# Antibody variants against a Sungbacteria SLT domain protein

The target is a transglycosylase SLT domain-containing protein from Candidatus Sungbacteria.

Target sequence: MDVKEFAERTAREAGLRPDLIQNLIRCESEWKLDAKGDNGASYGILQFKAPTFALFSKKYGLEDLEIENPYHQIELASLMIRDGYIIHWKNCGKKLGLIK

Starting antibody Fv, numbered sequentially along each chain: VH: QVQLQQSGAELVKPGASVKLSCKASGYTRYIPPSYWVKQRPGQGLEWIGEIDPRDGETNFNEKFKSKATLTVDKSSSTAYMQLSSLTSEDSAVYYCTRALTFHYWGQGTLVTVSA VL: DIQMTQSPASLSVSVGETVTITCRASENIGNQLAWYQQKQGKSPQLLVYAALLLPDGVPSRFSGSGSGTQYSLKINSLQSEDFGSYYCQHVDDDLSTFGGGTKLEIK

Backbone model:
């Protein structure tokens, strides 16, 4: 399953609008799987910071997730967004009207 | 699709205990904590507490800490709430939910405490 | 504990009107706020999460707004199926708090 299709299905399964994660990915990285931002502090398709990725992976009992894996970033982000943690994508969240 | 099925209505006497169940289905990789909510007739919603199915850790609204006991059976994906020392104040509909933002709700269980 | 003050407690309105329900938190809750609709005899259903976001399937006539301590739910062009009770909730990992609710009745 390609990454775009996976983002849509994962959003649907979490009860989110189907394009929410896709739009966030487009804003954060333009779908570049190995994107680096914030002077190297943010990584991947959804620009996770390693401490944040580790913290929430532990919170959800998904400690086998790897930040380098774009499918894992999508899975973790879907849970975070469903639970109201969209603030971790503050800049793109504002651009997309997801955060004031 | 996630579904939460709650046990049937209970008619009980004051001073008794009752154990309510909530069976979850449709989850794949992550099974979120179970949450419980009380609603008395014509009244609003009250958060009771939560239980994490991974380690059995609980967290309660202080109001319900001595009233409710939460347990989970991992093998059947079923959460339980026991209400003790029942009074008329405990007559209510009790909902189970899953996820921190309550995207999934059970159908509710009516508990009626009557002499 | 964070207190959630919801207003009004009840509202009589006609189909087609625009309705605004407000919720005030006792301290800044950082948009960790949800709105629920409960129709008579049914379970509550999520309308808004993270103060602004609508789940899939929620009609666009519903919208959430606010930040800090002040939040609102707006229903544009009210439909007959929108009558019922509405609740806000401060969403927190340790302890969640519901507002007192708003009963929306047909005039």
């Amino acid at each position: 399953m390609d990454v775009k299709e996976f983002a849509e299905r994962t959003a649907r399964e979490a009860g989110l609008r189907p394009d929410l994660i896709q739009n966030l990915i487009r804003c954060e990285s333009e779908w570049k799987l190995d994107a680096k931002g914030d002077n190297g502090a943010s990584y991947g398709i959804l620009q996770f910071k390693a401490p944040t990725f580790a913290l929430f992976s532990k919170k959800y009992g998904l400690e086998d997730l790897e930040i380098e894996n774009p499918y894992h970033q999508i899975e973790l982000a879907s849970l975070m967004i469903r639970d109201g943690y969209i603030i971790h994508w503050k800049n793109c969240g504002k651009k997309l009207g997801l955060i004031k | 699709q996630v579904q939460l099925q709650q046990s049937g209505a209970e008619l009980v006497k004051p001073g008794a205990s009752v154990k309510l169940s909530c069976k979850a289905s449709g989850y794949t990789r992550y099974i979120p904590p179970s949450y419980w909510v009380k609603q008395r007739p014509g009244q609003g919603l009250e958060w009771i507490g939560e239980i994490d199915p991974r380690d059995g850790e609980t967290n309660f609204n202080e109001k319900f800490k001595s009233k409710a006991t939460l347990t989970v059976d991992k093998s059947s994906s079923t959460a339980y709430m026991q209400l003790s020392s029942l009074t008329s104040e405990d007559s209510a509909v009790y909902y189970c939910t899953r996820a921190l933002t309550f995207h999934y709700w059970g159908q509710g269980t009516l508990v009626t405490v009557s002499a | 504990d964070i207190q959630m003050t919801q207003s009004p407690a009840s509202l009589s309105v006609s189909v087609g009107e625009t309705v605004t329900i407000t919720c005030r938190a006792s301290e800044n809750i950082g948009n960790q706020l949800a709105w629920y609709q409960q129709k008579q005899g049914k379970s509550p259903q999520l309308l808004v999460y993270a103060a602004l976001l609508l789940p899939d399937g929620v009609p666009s006539r519903f919208s959430g707004s606010g930040s800090g301590t002040q939040y609102s739910l707006k229903i544009n062009s009210l439909q007959s199926e929108d009558f019922g009770s509405y609740y806000c909730q401060h969403v927190d990992d340790d302890l969640s708090t519901f507002g007192g609710g708003t009963k929306l009745e047909i005039k």

All structures and binding effects described here come from prediction, not measurement.

## Heavy L100F

Q: Heavy L100, in CDR-H3, rests against target D83 and Y85. How is predicted binding affected by L100F?

A: Very negatively. The variant has no reliable docked position, perhaps because a rigid ring cannot fit where leucine does. The starting design remains the incumbent, the best so far, on which each variant is built.

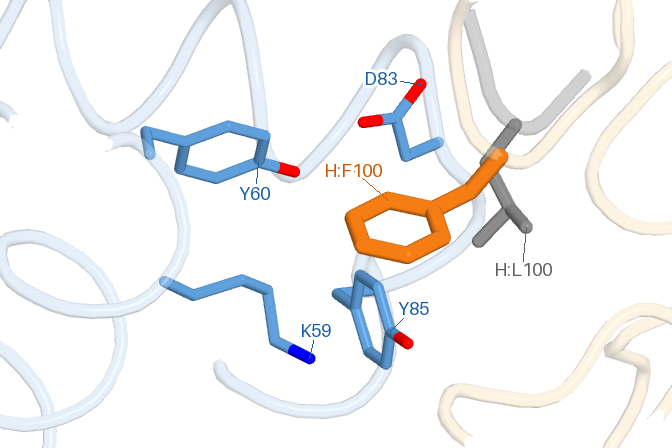
Heavy L100F, with the old side chain gray, the new one orange and target residues, including D83 and Y85, blue. Throughout, dashed lines are the polar contacts of just the one model drawn; a bond that most other predictions lack is treated as absent in the text.

## Light A50V

Q: Light A50, in CDR-L2, lies against target G84. Does A50V favour binding or disfavour it?

A: It strongly disfavours predicted binding, and no convincing complex emerges. Glycine lets a partner approach the backbone closely, so two extra methyl groups probably crowd the fit. Alanine stays.

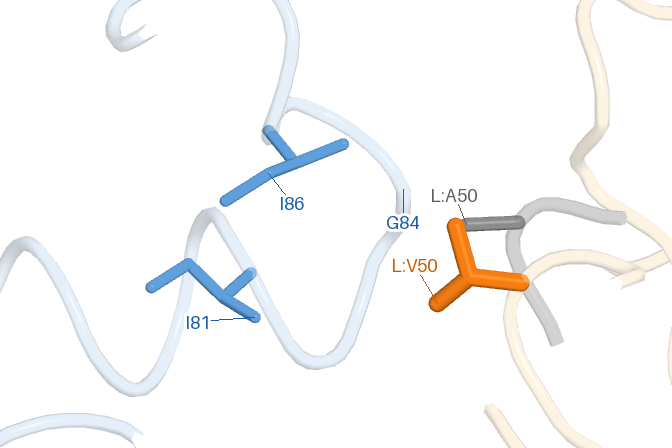
Light A50V beside target I81, G84 and I86.

## Heavy Y30L

Q: Heavy Y30, in CDR-H1, contacts target Y60 and L79. Does Y30L confer improved recognition of the target?

A: No, predicted recognition worsens sharply, leaving the binding mode uncertain. Leucine is hydrophobic too, but may lack the reach and flat face to cover both partners. Tyrosine stays.

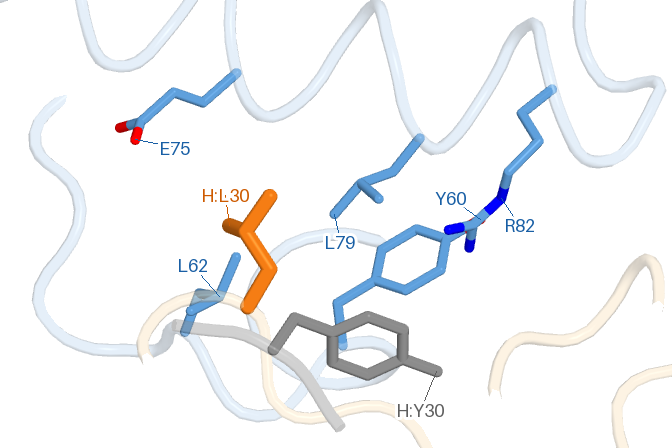
Heavy Y30L with target Y60, L62 and L79.

## Light D93E

Q: Light D93, in CDR-L3, forms a salt bridge with target K59 and a hydrogen bond with target Y85. Does D93E reduce the binder's affinity?

A: No, it greatly raises predicted affinity. Glutamate keeps both interactions, and light L53 gains contact with target I86. The extra methylene plausibly lets the acid reach its partners while the light chain settles more comfortably. This variant becomes the incumbent.

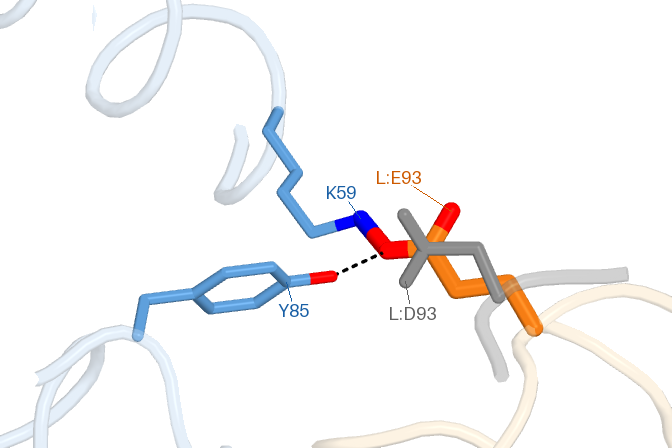
Light D93E with target K59 and Y85.

## Light L52I

Q: Light L52, in CDR-L2, sits against target I99 and K100. Does L52I make this a weaker binder?

A: No, predicted binding is essentially unchanged. Isoleucine touches target L98 and I99, while light A50 loses its contact with target G84. The target's tail seems to accept either hydrophobic shape. The incumbent keeps leucine.

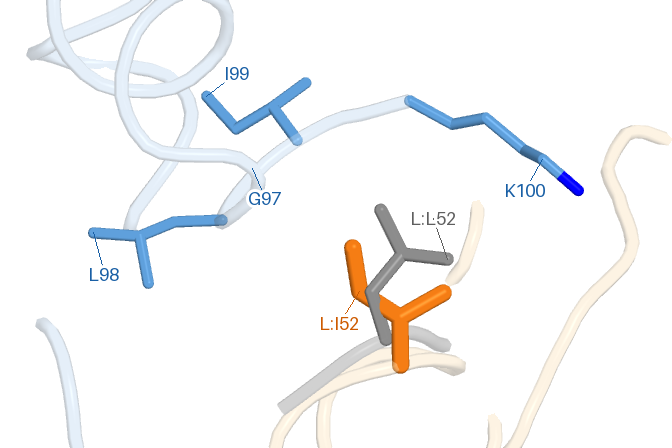
Light L52I beside target L98, I99 and K100.

## Light Y49R

Q: Light Y49, a framework residue, nestles against target L16, I81 and R82. Which better describes the Y49R variant: a stronger binder than the incumbent, or a weaker one?

A: A much weaker one in the prediction, with no dependable placement. Trading the ring for a charged group probably spoils the packing against this largely hydrophobic patch. The replacement is dropped.

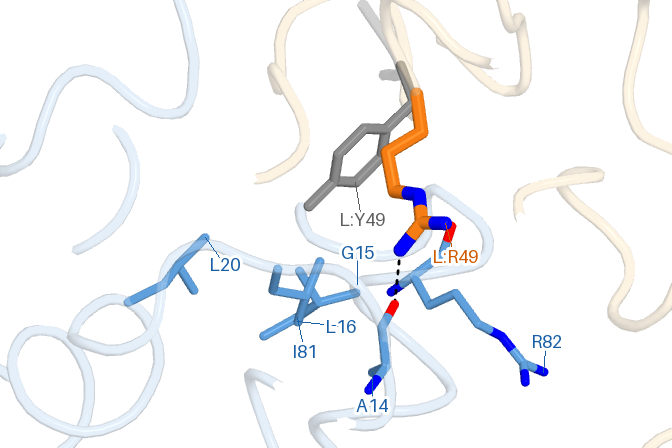
Light Y49R with target L16, I81 and R82.

## Light L53T

Q: Light L53, in CDR-L2, touches target I86 and L98. How is predicted binding affected by L53T?

A: It suffers heavily, and the docking becomes uncertain. Threonine, shorter and more polar, likely cannot span these two hydrophobic side chains. Leucine is retained.

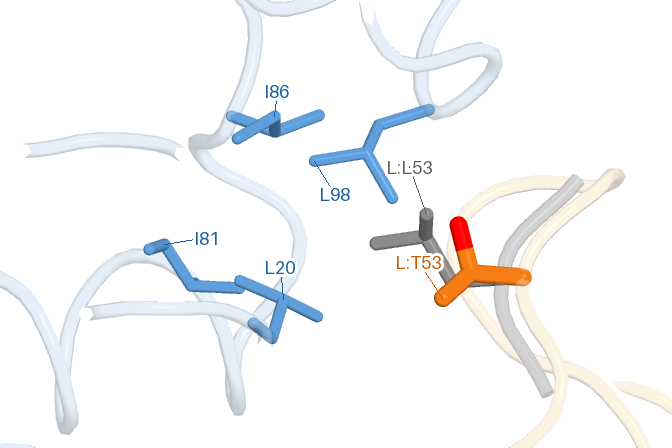
Light L53T near target I86 and L98.

## Light D56Y/E93V

Q: Light D56, in CDR-L2, makes a backbone-to-backbone hydrogen bond with target G15 and leans on target P18. Light E93 engages target K59 and Y85. Does D56Y/E93V favour binding or disfavour it?

A: It heavily disfavours computed binding, with no trustworthy complex. Valine can form neither the salt bridge nor the side-chain hydrogen bond, a likely cost, but tyrosine's share cannot be separated. Neither replacement is kept.

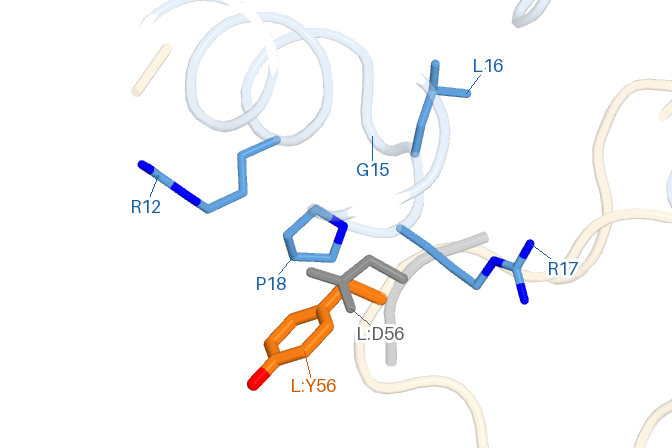
Light D56Y with target G15, R17 and P18.

## Heavy A99F/L100F

Q: In CDR-H3, heavy A99 touches target R82. Heavy L100 contacts target D83 and Y85, and its backbone hydrogen-bonds to that aspartate. Does A99F/L100F confer improved recognition?

A: No, predicted recognition is far poorer, without a settled binding mode. L100F alone already does comparable damage, so this says little about A99F. The incumbent stands.

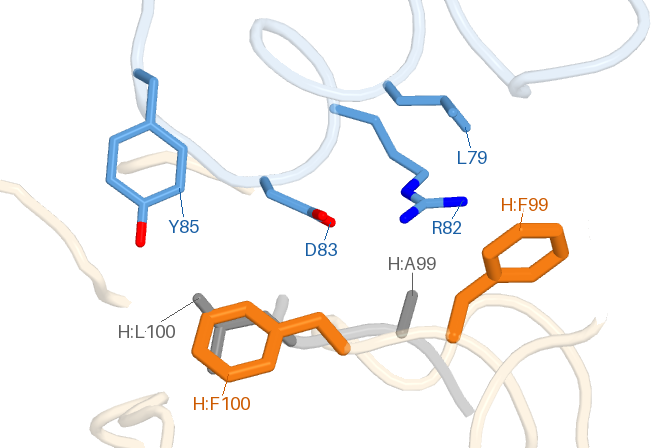
Heavy A99F/L100F beside target R82, D83 and Y85.

## Heavy R54Y

Q: Heavy R54, in CDR-H2, hydrogen-bonds to the backbone of target K59 and Y60 and lies against the latter. Does R54Y reduce affinity?

A: Yes, predicted affinity falls steeply, and the antibody cannot be placed reliably. Arginine's long, flexible side chain offers several donors to carbonyls at a helix end, which tyrosine probably cannot imitate. Arginine stays.

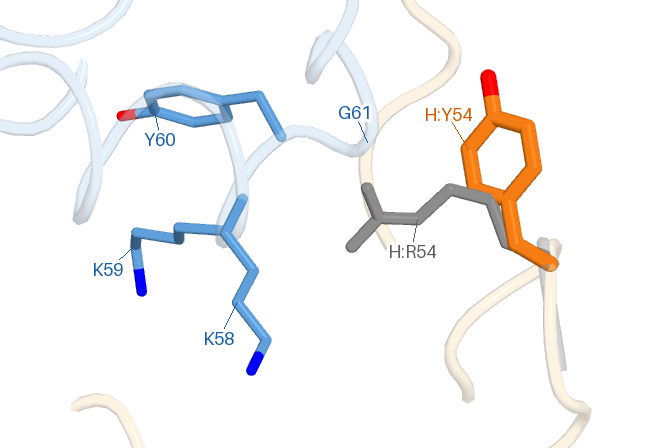
Heavy R54Y, laid onto the earlier design's pose, with target K58, K59 and Y60.

## Heavy T101L and light P55G

Q: Heavy T101, in CDR-H3, only grazes target R82, D83 and G84. Light P55, in CDR-L2, brushes target G15 and R17. Does T101L/P55G make this a weaker binder?

A: Yes, far weaker by prediction, with no clear docking. Such faint contacts explain little. Leucine might crowd one loop, or glycine loosen the other. Both are discarded.

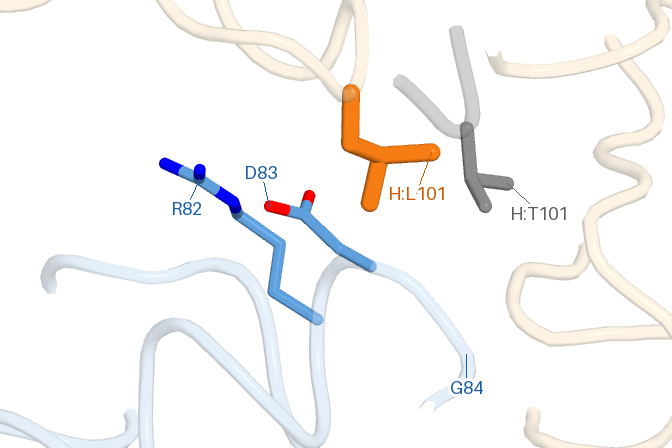
Heavy T101L near target R82, D83 and G84.

## Light L54K

Q: Light L54, in CDR-L2, has only marginal contact with target R17. Is the L54K variant a stronger binder than the incumbent, or a weaker one?

A: It is predicted to be much weaker, and its position on the target is unresolved. The slight contact does not account for this, though lysine might repel the arginine or unsettle the loop. Leucine remains.

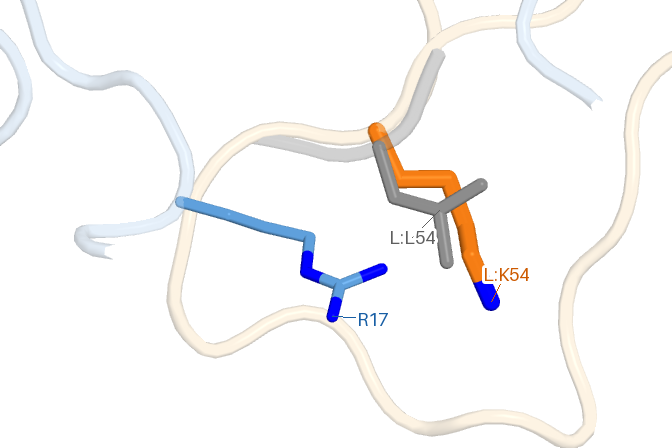
Light L54K beside target R17.

## Heavy H103Y

Q: Heavy H103, in CDR-H3, presses against target R82 and hydrogen-bonds to its backbone. How is modelled binding affected by H103Y?

A: Very adversely, and no credible complex results. Histidine's compact ring probably combines packing and hydrogen bonding in a geometry that tyrosine cannot match. Histidine is kept.

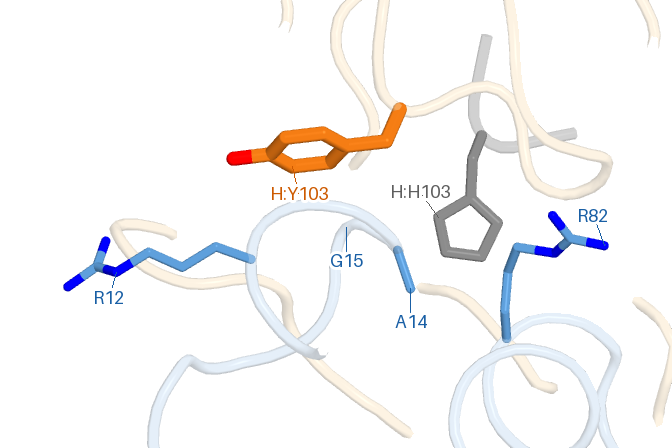
Heavy H103Y with target A14, G15 and R82.

## Heavy A99E and light Q32R

Q: Heavy A99 rests on target R82, and light Q32, in CDR-L1, hydrogen-bonds to the backbone of target G84. Does A99E/Q32R favour binding or disfavour it?

A: It favours predicted binding. Heavy E99 forms a salt bridge with target R82, although it also sits near the like charge of target D83. Light R32 hydrogen-bonds to the backbone of target D83 and G84 and touches target Y85. Meanwhile, heavy R54 loses its contacts with target Y60, and heavy L100 its hydrogen bond to target D83.

The new polar interactions apparently outweigh these costs, but neither replacement can be credited individually. Both enter the incumbent.

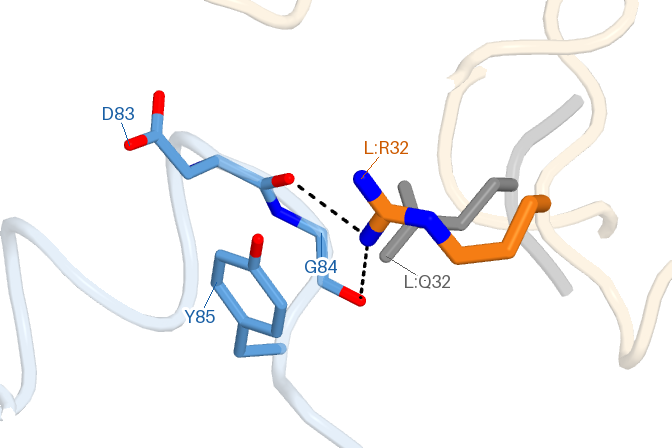
Light Q32R with target D83, G84 and Y85.

## Heavy R54T

Q: Heavy R54 now hydrogen-bonds to the backbone of target K58 and K59. Does R54T confer improved recognition?

A: No, predicted recognition drops substantially. Threonine makes no lasting target contact, and new packing between heavy E99 and target R82 does not compensate. As with R54Y, the likely loss is arginine's ability to reach and bond to backbone carbonyls. The incumbent is unchanged.

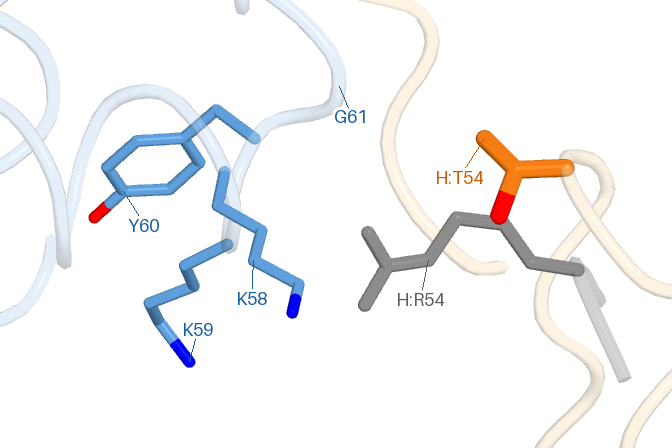
Heavy R54T near target K58 and K59.

## Heavy H103Q and light Y49D

Q: Heavy H103 still touches target R82 and bonds to its backbone, while light Y49 lies against target I81. Does H103Q/Y49D reduce affinity?

A: Yes, expected affinity drops sharply, with no well-defined complex. Each replacement removes a ring that packs against the target, and either could be responsible. Aspartate, like arginine before it, seems ill suited to facing isoleucine. Neither is carried forward.

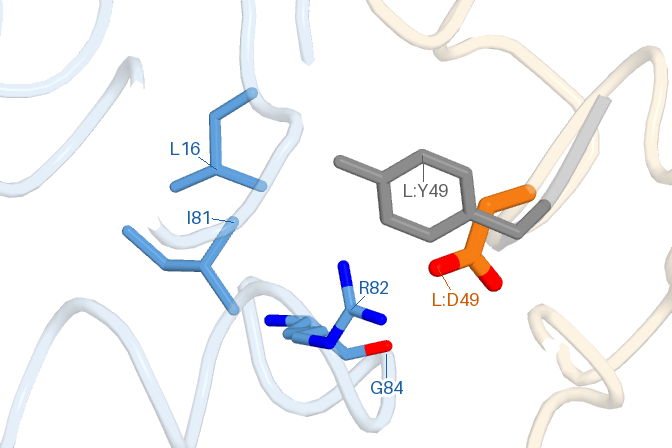
Light Y49D, laid onto the earlier design's pose, with target L16, I81 and R82.

## Heavy L100K

Q: Heavy L100 remains against target D83 and Y85. Does L100K make this a weaker binder?

A: Yes, it is predicted to be far weaker and finds no dependable docking, despite the acid nearby. Together with L100F, this suggests a need for leucine's particular size and hydrophobic shape. Leucine stays.

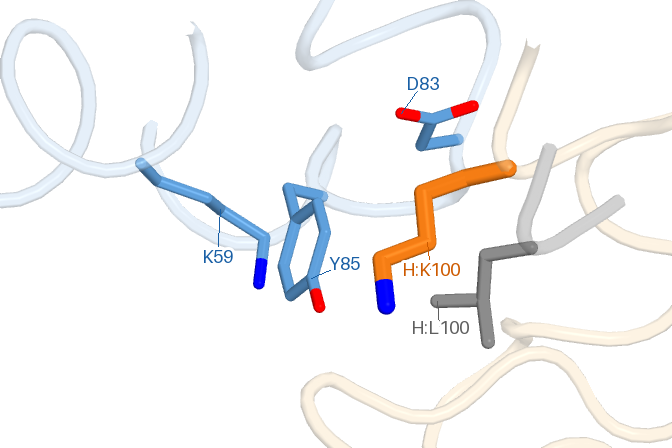
Heavy L100K with target K59, D83 and Y85.

## Light L33V

Q: Light L33, in CDR-L1, has no persistent target contact. Which better describes the L33V variant: a stronger binder than the incumbent, or a weaker one?

A: A stronger binder, as predicted. Valine makes no lasting contact either, but light N31 gains a hydrogen bond to the backbone of target G84. The smaller side chain may act indirectly by repositioning the loop. This variant becomes the incumbent.

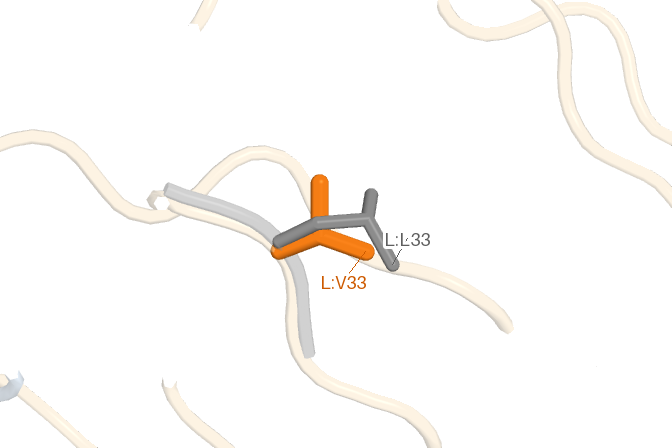
Light L33V, with no target residue close enough to be drawn.

## The final design

The best design overall carries heavy A99E and light Q32R/L33V/D93E. It is predicted to bind far better than the start, with a confidently modelled interface, although light R32 is no longer among its steady contacts.

Final sequence: VH: QVQLQQSGAELVKPGASVKLSCKASGYTRYIPPSYWVKQRPGQGLEWIGEIDPRDGETNFNEKFKSKATLTVDKSSSTAYMQLSSLTSEDSAVYYCTRELTFHYWGQGTLVTVSA VL: DIQMTQSPASLSVSVGETVTITCRASENIGNRVAWYQQKQGKSPQLLVYAALLLPDGVPSRFSGSGSGTQYSLKINSLQSEDFGSYYCQHVDEDLSTFGGGTKLEIK

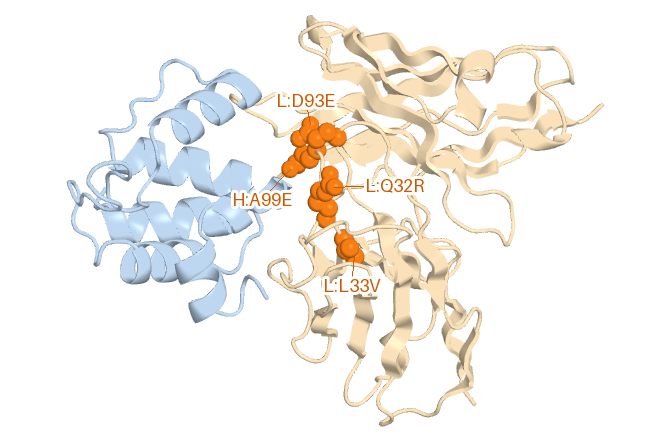
The final complex, with the target pale blue, the binder pale orange and side chains differing from the start as orange spheres.

## What this target wants from a binder

The predictions favour close complementarity around target I81 to I86. That means a small alanine at light 50 against target G84, leucine at heavy 100 against target D83 and Y85, and histidine at heavy 103 against target R82. Glutamate at heavy 99 and arginine at light 32 are supported as a pair, and valine at light 33 appears to help indirectly.

Around target K59, they favour long charged side chains: glutamate at light 93 for the salt bridge and the hydrogen bond to target Y85, and arginine at heavy 54 for the backbone. Heavy R29 pairs with target D64 and E75, though no variant tests it.

Hydrophobic patches are best served by tyrosine at heavy 30 and light 49 and leucine at light 53, while light 52 accepts leucine or isoleucine. The predictions argue against extra bulk at the close contacts, charge at light 49, light 54 or heavy 100, and shorter side chains at heavy 30, heavy 54 or light 53.